# Fitting a nanobody to a bacterial antidote protein

The site on this bacterial addiction module antidote protein poses a mixed chemical problem. Its helices expose acidic side chains right beside nonpolar ones, so a binder has to cover greasy surface without burying charges unpaired.

Target sequence: MNSGTSRPHDEAVVEMLKADPEFANEYLAVALEQADQPGGQQALLAALRHIAEAQGMSAVAERAGMPRESLYRALSPRGNPTLKTWLAVLNATGLHLSVVRPH

Starting nanobody: QVQLVETGGGLVQAGGSLRLSCVASGGTFILYGVGWFRQAPGKERDFVAGIRWSNGKTYYQDSVKGRFTISRDNAKNTVYLQMNSLKPEDTAVYYCKALVRYLGGPPGLNAVWGRGTLVTVSS

Computed backbone of the complex, before any changes:
Amino acid sequence: MNSGTSRPHDEAVVEMLKADPEFANEYLAVALEQADQPGGQQALLAALRHIAEAQGMSAVAERAGMPRESLYRALSPRGNPTLKTWLAVLNATGLHLSVVRPH
Amino acid sequence: QVQLVETGGGLVQAGGSLRLSCVASGGTFILYGVGWFRQAPGKERDFVAGIRWSNGKTYYQDSVKGRFTISRDNAKNTVYLQMNSLKPEDTAVYYCKALVRYLGGPPGLNAVWGRGTLVTVSS
Repeated sequence: MNSGTSRPHDEAVVEMLKADPEFANEYLAVALEQADQPGGQQALLAALRHIAEAQGMSAVAERAGMPRESLYRALSPRGNPTLKTWLAVLNATGLHLSVVRPH
Repeated sequence: QVQLVETGGGLVQAGGSLRLSCVASGGTFILYGVGWFRQAPGKERDFVAGIRWSNGKTYYQDSVKGRFTISRDNAKNTVYLQMNSLKPEDTAVYYCKALVRYLGGPPGLNAVWGRGTLVTVSS
């Protein structure tokens, strides 16, 4: 009888991302905008993990050129992927970074 | 700080209808998505329907397609679930869940759950 636990939350987000892949842009954009705040890097990691889960962790790992367990560990709550690894995963999900000025 | 309050649950005969409401209030936030979930006794919480806030796109579990309709009122931060042709199998506590961006709170999109509203469908 879970009410607001991490597992029901993860399932809900992943189901939305499967049904509406373009939502990944909005989801990740919020995390990126807030990445320099306390907890922001953890939120960014979680956002990419949910996007990868929606596409299939094995498929994403293959496209990123890494073992599935390495991907899972890198995107886990305690993960600390290198910039290279993070970018490889991002590109494997079909996303890329762009820079905008906040003003 | 953001709270979700569900209303509209109750007892209804099979074949009947109910309309659930979920109102998001409290604090300063931006909605990104709202969904309905349900949990029958002894079962896991299941997704029912959802709506993407930016464009109004809707999603439904196959078992409710054609019977349930999710809709929203942007101005009131309110989401509705119109439930028609109800069956005893629809008996559950219905929860709404919102994905929100807090203005001045935890970063990222955060999930907020309502307390639930009981729907009982008798045969």

Numbering runs sequentially along each chain, with no antibody scheme. All structures here are predicted, and every binding outcome is computed from them rather than measured.

At the start, the binder's CDR2 faces target Asp20 and Glu26, while CDR1 and CDR3 cover target Met16, Phe23, Tyr27 and Val30. A script chooses the swaps, and each variant is compared with its parent, the best design so far. Swapped residues always belong to the binder.

## Gly108 to Asn

For Gly108 to Asn, the predicted outcome is a large loss of affinity. In the parent, this CDR3 glycine hydrogen-bonds through its backbone to target Gln34, whereas the variant has no reliable pose. The loop may need glycine's small size or backbone freedom here. The parent stays.

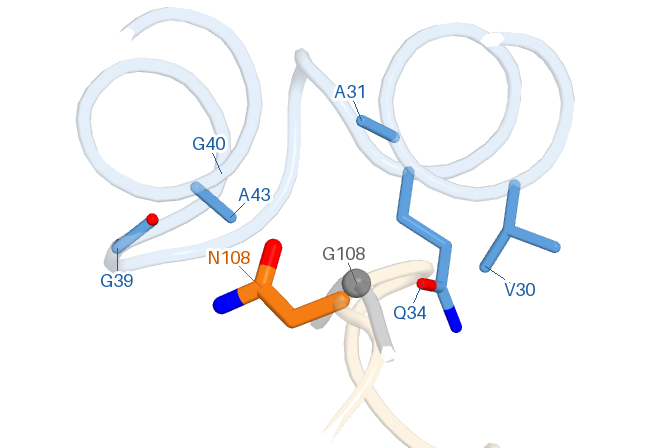
Gly108 to Asn is laid onto the parent's pose near target Val30, Gln34 and Ala43, with the old residue gray, the new one orange and target residues blue. In every panel, a dashed line is a polar contact in that particular model; the discussion ignores those that don't recur across predictions.

## Tyr32 to Pro and Leu109 to Met

With Tyr32 to Pro and Leu109 to Met, the binder is expected to underperform the parent. Tyr32 in CDR1 and Leu109 in CDR3 both rest against target Phe23 and Val30, and Leu109 also reaches Tyr27. The variant cannot be placed with confidence. Proline may distort CDR1, or flexible methionine may fit less snugly. Neither is kept.

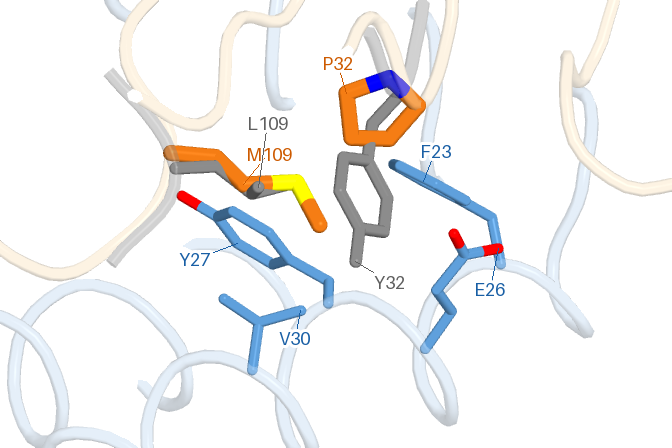
Tyr32 to Pro and Leu109 to Met are shown beside target Phe23, Glu26, Tyr27 and Val30.

## Tyr32 to Arg and Tyr59 to Lys

Modelled binding after Tyr32 to Arg and Tyr59 to Lys is better than the parent's. Arg32 gives up the tyrosine's contact with target Phe23, keeps Val30 and forms a salt bridge with Glu26. In CDR2, Lys59 trades a hydrogen bond to target Asp20 for one to the Ala19 backbone.

The pose shifts, bringing binder Phe37 against target Met16 and Ala19, while binder Arg52 lets go of Glu26. Added positive charge plausibly suits this acidic surface, though the credit belongs to the pair. Both swaps carry forward.

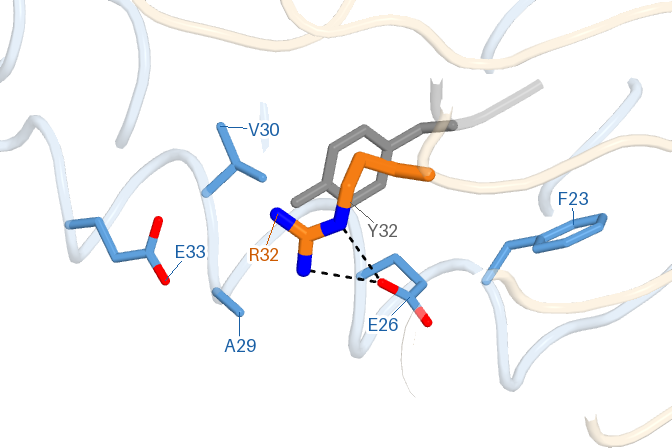
Tyr32 to Arg is shown with target Phe23, Glu26, Val30 and Glu33.

## Gly35 to Glu and Arg52 to Tyr

Gly35 to Glu with Arg52 to Tyr brings a large predicted drop in affinity. Gly35 in CDR1 only grazes target Met16, while Arg52 forms salt bridges with target Asp20 and Glu22. No dependable pose remains. Placing an acid beside methionine and removing a partner for the target's acids could each be costly. Both swaps are dropped.

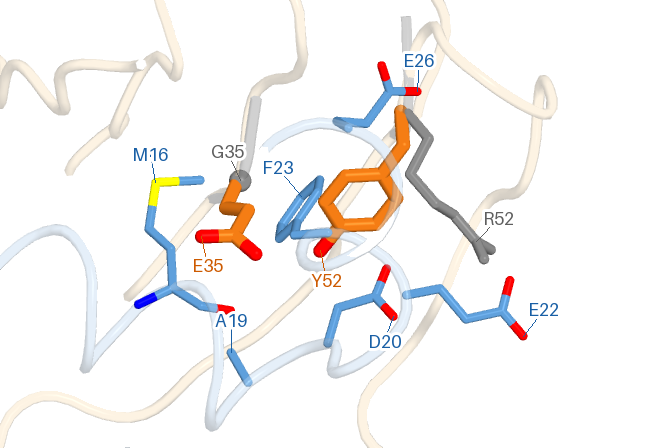
Gly35 to Glu and Arg52 to Tyr are laid onto the parent's pose near target Met16, Asp20, Glu22 and Phe23.

## Gly50 to Arg and Lys57 to His

Carrying Gly50 to Arg and Lys57 to His, the binder is predicted to outbind the parent. Neither CDR2 position has a steady target contact in the parent. Arg50 now reaches target Asp20 and forms a salt bridge, while His57 stays unengaged. Binder Arg32 also moves from target Val30 toward Phe23. The new bridge is the likelier source of the gain, but neither swap is tested alone. This variant becomes the parent.

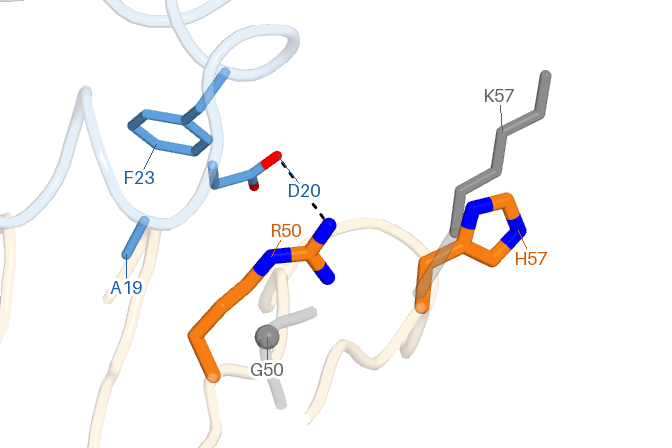
Gly50 to Arg and Lys57 to His are shown with target Ala19, Asp20 and Phe23.

## Lys97 to Arg

After Lys97 to Arg, computed binding is far worse than the parent's. Lys97, at the base of CDR3, forms a salt bridge with target Glu15, and the arginine variant has no trustworthy pose. Since charge is conserved, the bulkier guanidinium group may simply not fit. Lysine stays.

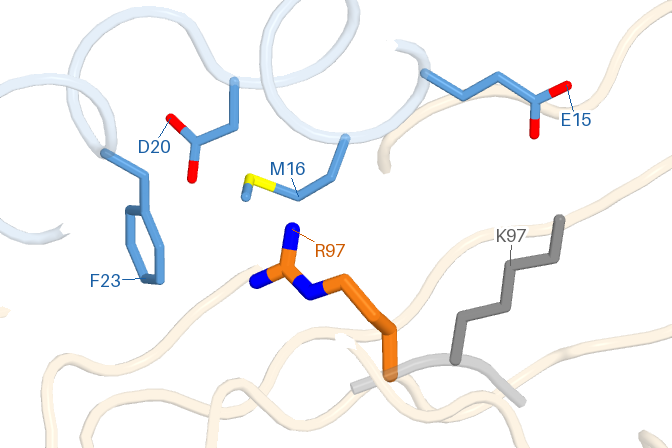
Lys97 to Arg is shown near target Glu15, Met16, Asp20 and Phe23.

## Arg32 to Tyr and Lys59 to Tyr

For Arg32 to Tyr and Lys59 to Tyr, the prediction is a loss of affinity. The restored tyrosines recover familiar contacts, Tyr32 with target Phe23 and Val30 and Tyr59 with Asp20. However, the salt bridge to target Glu26 goes, and the shifted pose takes binder Phe37 and Phe47 off target Ala19. This supports the basic pair without separating its members, and the parent keeps both.

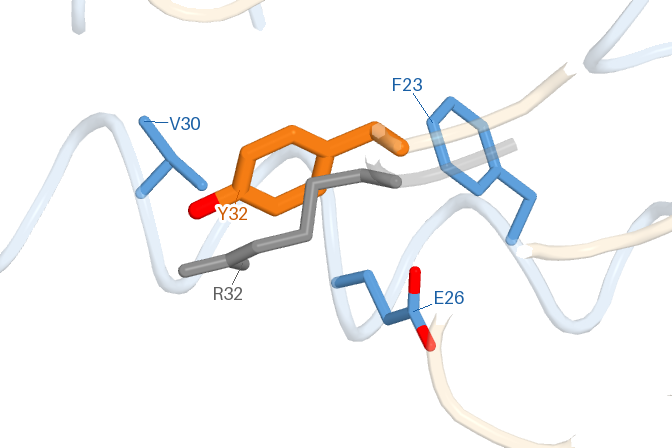
Arg32 to Tyr is shown against target Phe23, Glu26 and Val30.

## Lys59 to Val

With Lys59 to Val, the binder is expected to fall far behind the parent. The lysine hydrogen-bonds to the backbone of target Ala19, which a short, nonpolar valine side chain cannot do. Losing that bond may help explain why the pose becomes uncertain. The swap is discarded.

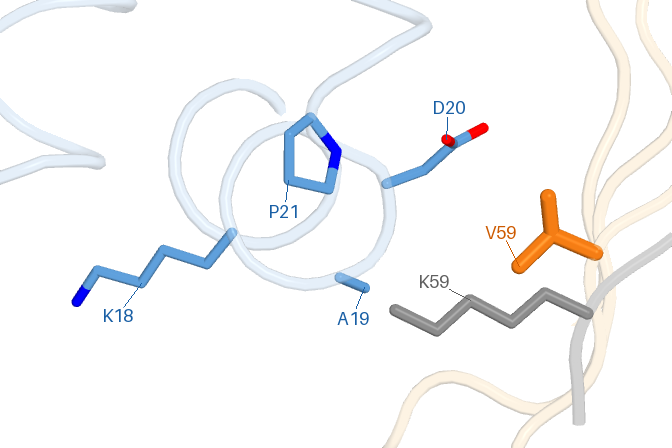
Lys59 to Val is shown near target Lys18, Ala19, Asp20 and Pro21.

## Gly33 to Leu

Modelled binding after Gly33 to Leu is far better than the parent's. The CDR1 glycine only brushes target Met16 and Phe23, whereas leucine settles against both and against Asp20. Binder Arg45 gains contact with target Glu15, and Arg50 with Ala19. Leucine appears to fill a gap over exposed nonpolar surface, and as the only swap it earns the credit. It carries forward.

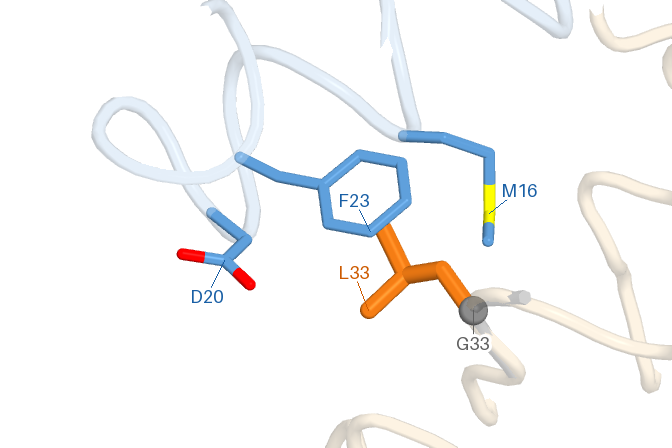
Gly33 to Leu is shown with target Met16, Asp20 and Phe23.

## Arg50 to Gly and Gly108 to Ser

Arg50 to Gly with Gly108 to Ser gives a large predicted loss of affinity. The first removes a salt bridge to target Asp20, and the second adds a side chain where the backbone bonds to target Gln34. Either could account for the lack of a credible pose. The parent stands.

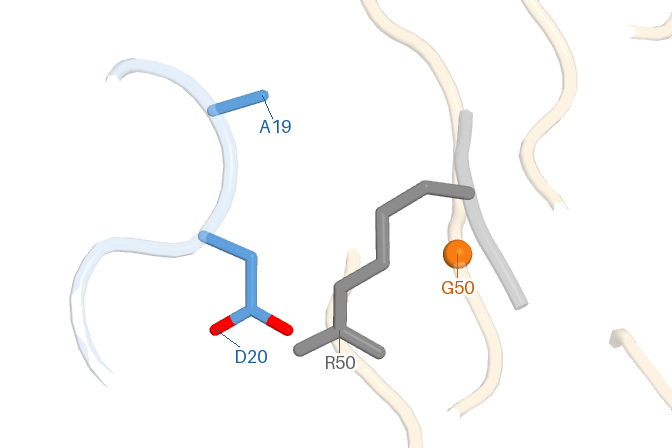
Arg50 to Gly is shown beside target Ala19 and Asp20.

## Leu33 to Thr

With Leu33 to Thr included, the binder is predicted to underperform the parent badly, and its placement is uncertain. Threonine is shorter and more polar, so it probably cannot span target Met16, Asp20 and Phe23 as leucine does. Leu33 stays.

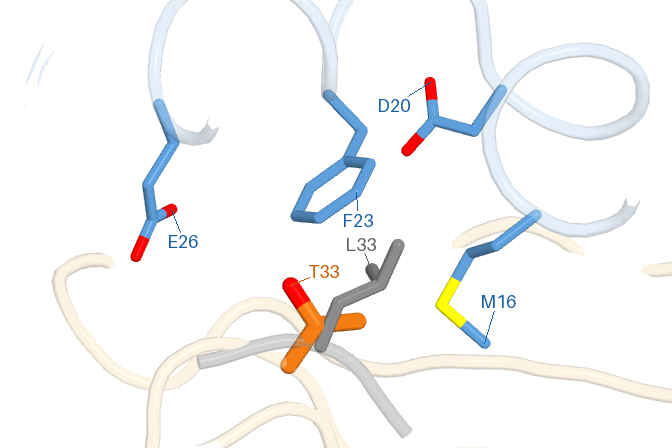
Leu33 to Thr is shown with target Met16, Asp20, Phe23 and Glu26.

## Val34 to Phe and Ala111 to Gly

After Val34 to Phe and Ala111 to Gly, computed binding is much worse than the parent's. Position 34 in CDR1 hardly meets target Met16 with either side chain. Ala111 in CDR3 nestles against target His9, Ala12 and Val13, with a backbone hydrogen bond to His9, while glycine only skims them. The missing methyl group may matter, though phenylalanine could also disturb the binder's fold. Neither is kept.

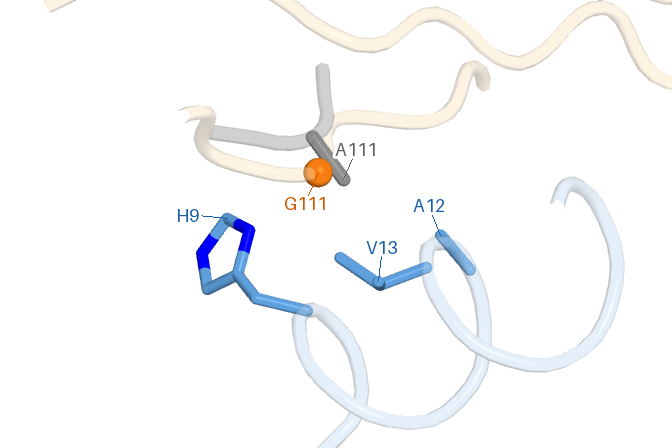
Ala111 to Gly is shown with target His9, Ala12 and Val13.

## Arg52 to Lys and Leu109 to Glu

For Arg52 to Lys and Leu109 to Glu, the predicted outcome is a steep fall in affinity. Lys52 bridges target Glu22 and Glu26 instead of Asp20 and Glu22. Glu109 abandons target Phe23, Tyr27 and Val30 to pair with Arg7, and the shifted pose pulls binder Leu33 off target Met16. New salt bridges apparently cannot repay the lost nonpolar contact. The parent stays.

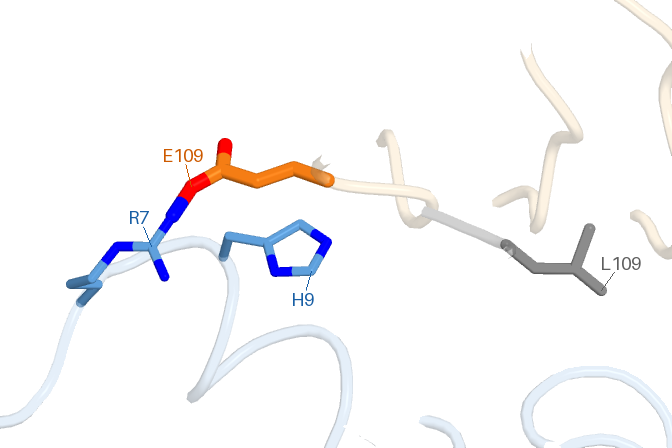
Leu109 to Glu is shown near target Arg7 and His9, with the parent laid onto the new pose.

## Lys59 to Gln and Gly108 to Phe

Carrying Lys59 to Gln and Gly108 to Phe, the binder is expected to trail the parent by a wide margin. Lys59 makes only glancing contact in this parent, as does Gln59 in the variant. Phe108 reaches target Gln42, Ala43 and Ala46, but the backbone bond to Gln34 disappears and binder Leu33 leaves target Met16 and Asp20. The ring may be levering the binder out of position. Both swaps are dropped.

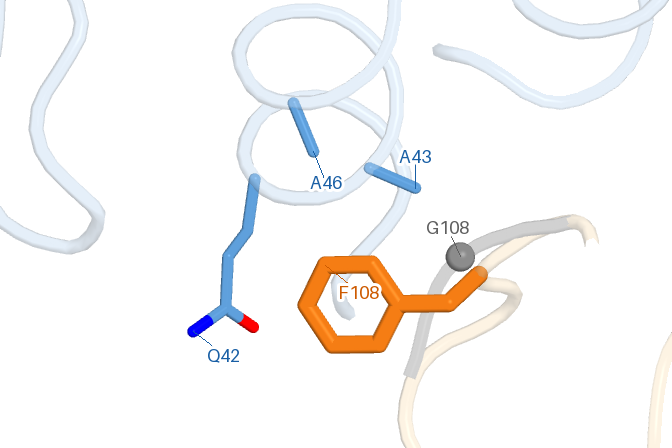
Gly108 to Phe is shown near target Gln42, Ala43 and Ala46, with the parent laid onto the new pose.

## Lys59 to Val and Leu109 to Tyr

Modelled binding after Lys59 to Val and Leu109 to Tyr is far weaker than the parent's. Tyr109 keeps the leucine's partners and adds a hydrogen bond to target Glu26. Val59 has no lasting contact, and binder Phe37 loses target Ala19. These changes explain the size of the loss poorly. Val59 also fares badly alone in an earlier parent, so tyrosine may not be at fault. Neither carries forward.

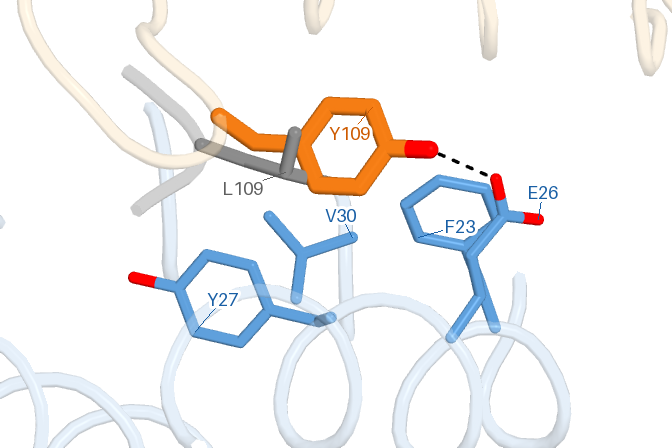
Leu109 to Tyr is shown with target Phe23, Glu26, Tyr27 and Val30.

## Arg52 to Ala and Gly108 to Val

Arg52 to Ala with Gly108 to Val yields a large computed loss of affinity. Ala52 forfeits the salt bridges to target Asp20 and Glu22. Val108 touches target Ala43 but lacks the backbone bond to Gln34, and the pose shifts. A small nonpolar contact seems poor compensation for those polar ones. The parent is retained.

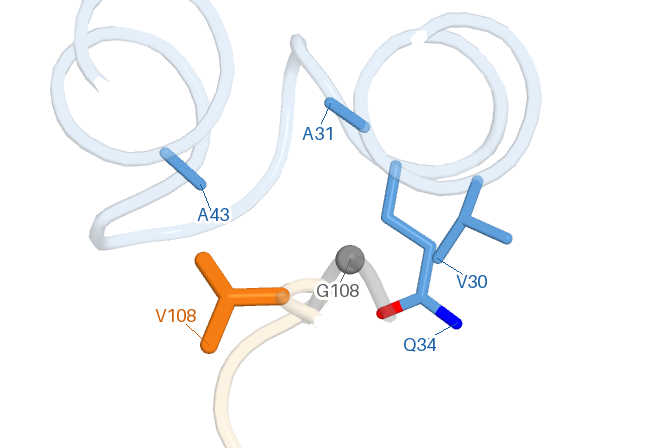
Gly108 to Val is shown with target Val30, Ala31, Gln34 and Ala43.

## Gly35 to Leu and Ala111 to Leu

With Gly35 to Leu and Ala111 to Leu, the binder is predicted to lag far behind the parent. Both leucines reach target Met16, but position 111 loses its contact and hydrogen bond with target His9. Binder Phe37 also comes away from target Glu15 and Ala19. The extra bulk may prop the surfaces apart. Both swaps are discarded.

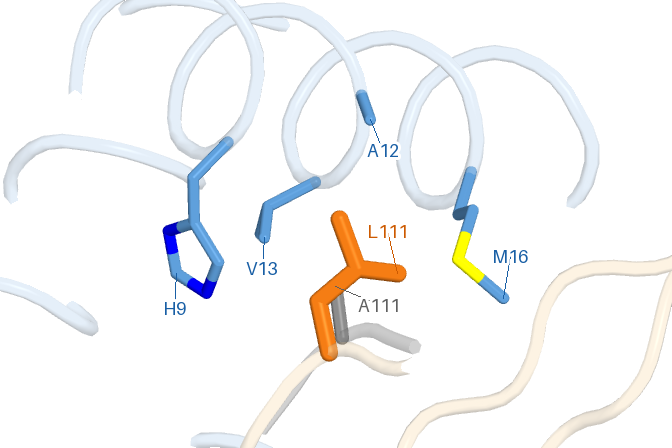
Ala111 to Leu is shown with target His9, Ala12, Val13 and Met16.

## Asn110 to Thr

After Asn110 to Thr, predicted binding is on par with the parent's. Either residue at this CDR3 position merely grazes target His9, which may explain the tolerance. Binder Arg45 and Arg50 lose some contact with target Glu15 and Ala19, at no evident cost. Asn110 stays.

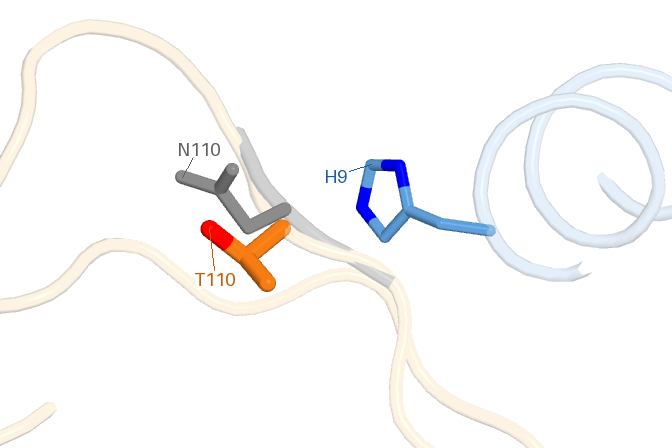
Asn110 to Thr is shown beside target His9.

## Gly35 to Ser and Leu99 to Ile

For Gly35 to Ser and Leu99 to Ile, the prediction is a large loss of affinity. Gly35 lies just off target Met16, while Leu99 in CDR3 fits against target Val13, Met16 and Phe23. The variant finds no convincing pose. Serine may crowd the interface, or isoleucine's branching may spoil the fit. Neither is kept.

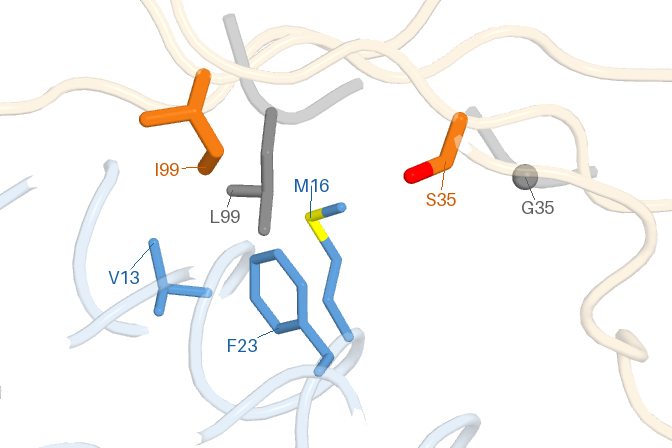
Gly35 to Ser and Leu99 to Ile are shown with target Val13, Met16 and Phe23.

## The resulting design

The best design carries Tyr32 to Arg, Gly33 to Leu, Gly50 to Arg, Lys57 to His and Tyr59 to Lys. It is predicted to bind far better than the starting nanobody, with a confidently modelled interface.

Final sequence: QVQLVETGGGLVQAGGSLRLSCVASGGTFILRLVGWFRQAPGKERDFVARIRWSNGHTKYQDSVKGRFTISRDNAKNTVYLQMNSLKPEDTAVYYCKALVRYLGGPPGLNAVWGRGTLVTVSS

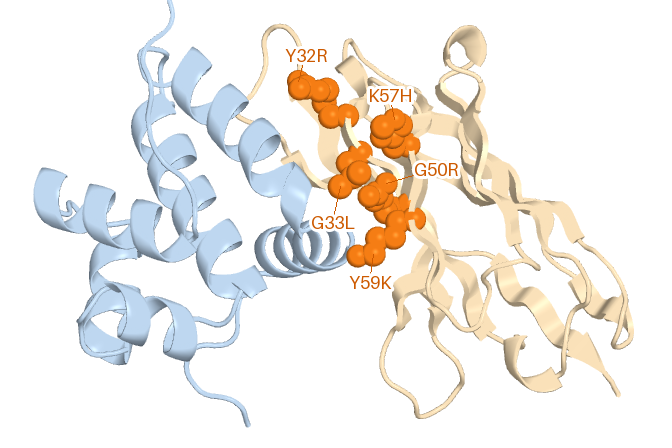
The whole final complex is shown with the target pale blue, the binder pale orange and the side chains that differ from the start as orange spheres.

## What this target wants

The predictions favor nonpolar side chains over the target's greasy surface. Binder Leu33, the clearest single gain, joins Leu99 on target Met16 and Phe23, while Leu109 covers Phe23, Tyr27 and Val30. Framework Phe37, Phe47 and Trp113 extend that coverage toward target Ala19 and Ala12.

Around this patch they favor basic residues matched to the target's acids. Binder Arg32 meets Glu26, Arg50 and Arg52 meet Asp20, Arg52 also meets Glu22, Arg45 and Lys97 meet Glu15, and Arg101 meets Glu33. Shape seems to count alongside charge, since arginine does not substitute for Lys97. Lys59 is also worth keeping, although its final contacts do not show why.

The predictions disfavor threonine at binder position 33, valine at 59 and added bulk at Gly108, whose backbone bonds to target Gln34. Every variant that alters Gly35, Arg52, Leu109 or Ala111 also loses predicted affinity, but always alongside another swap, so those preferences are less certain.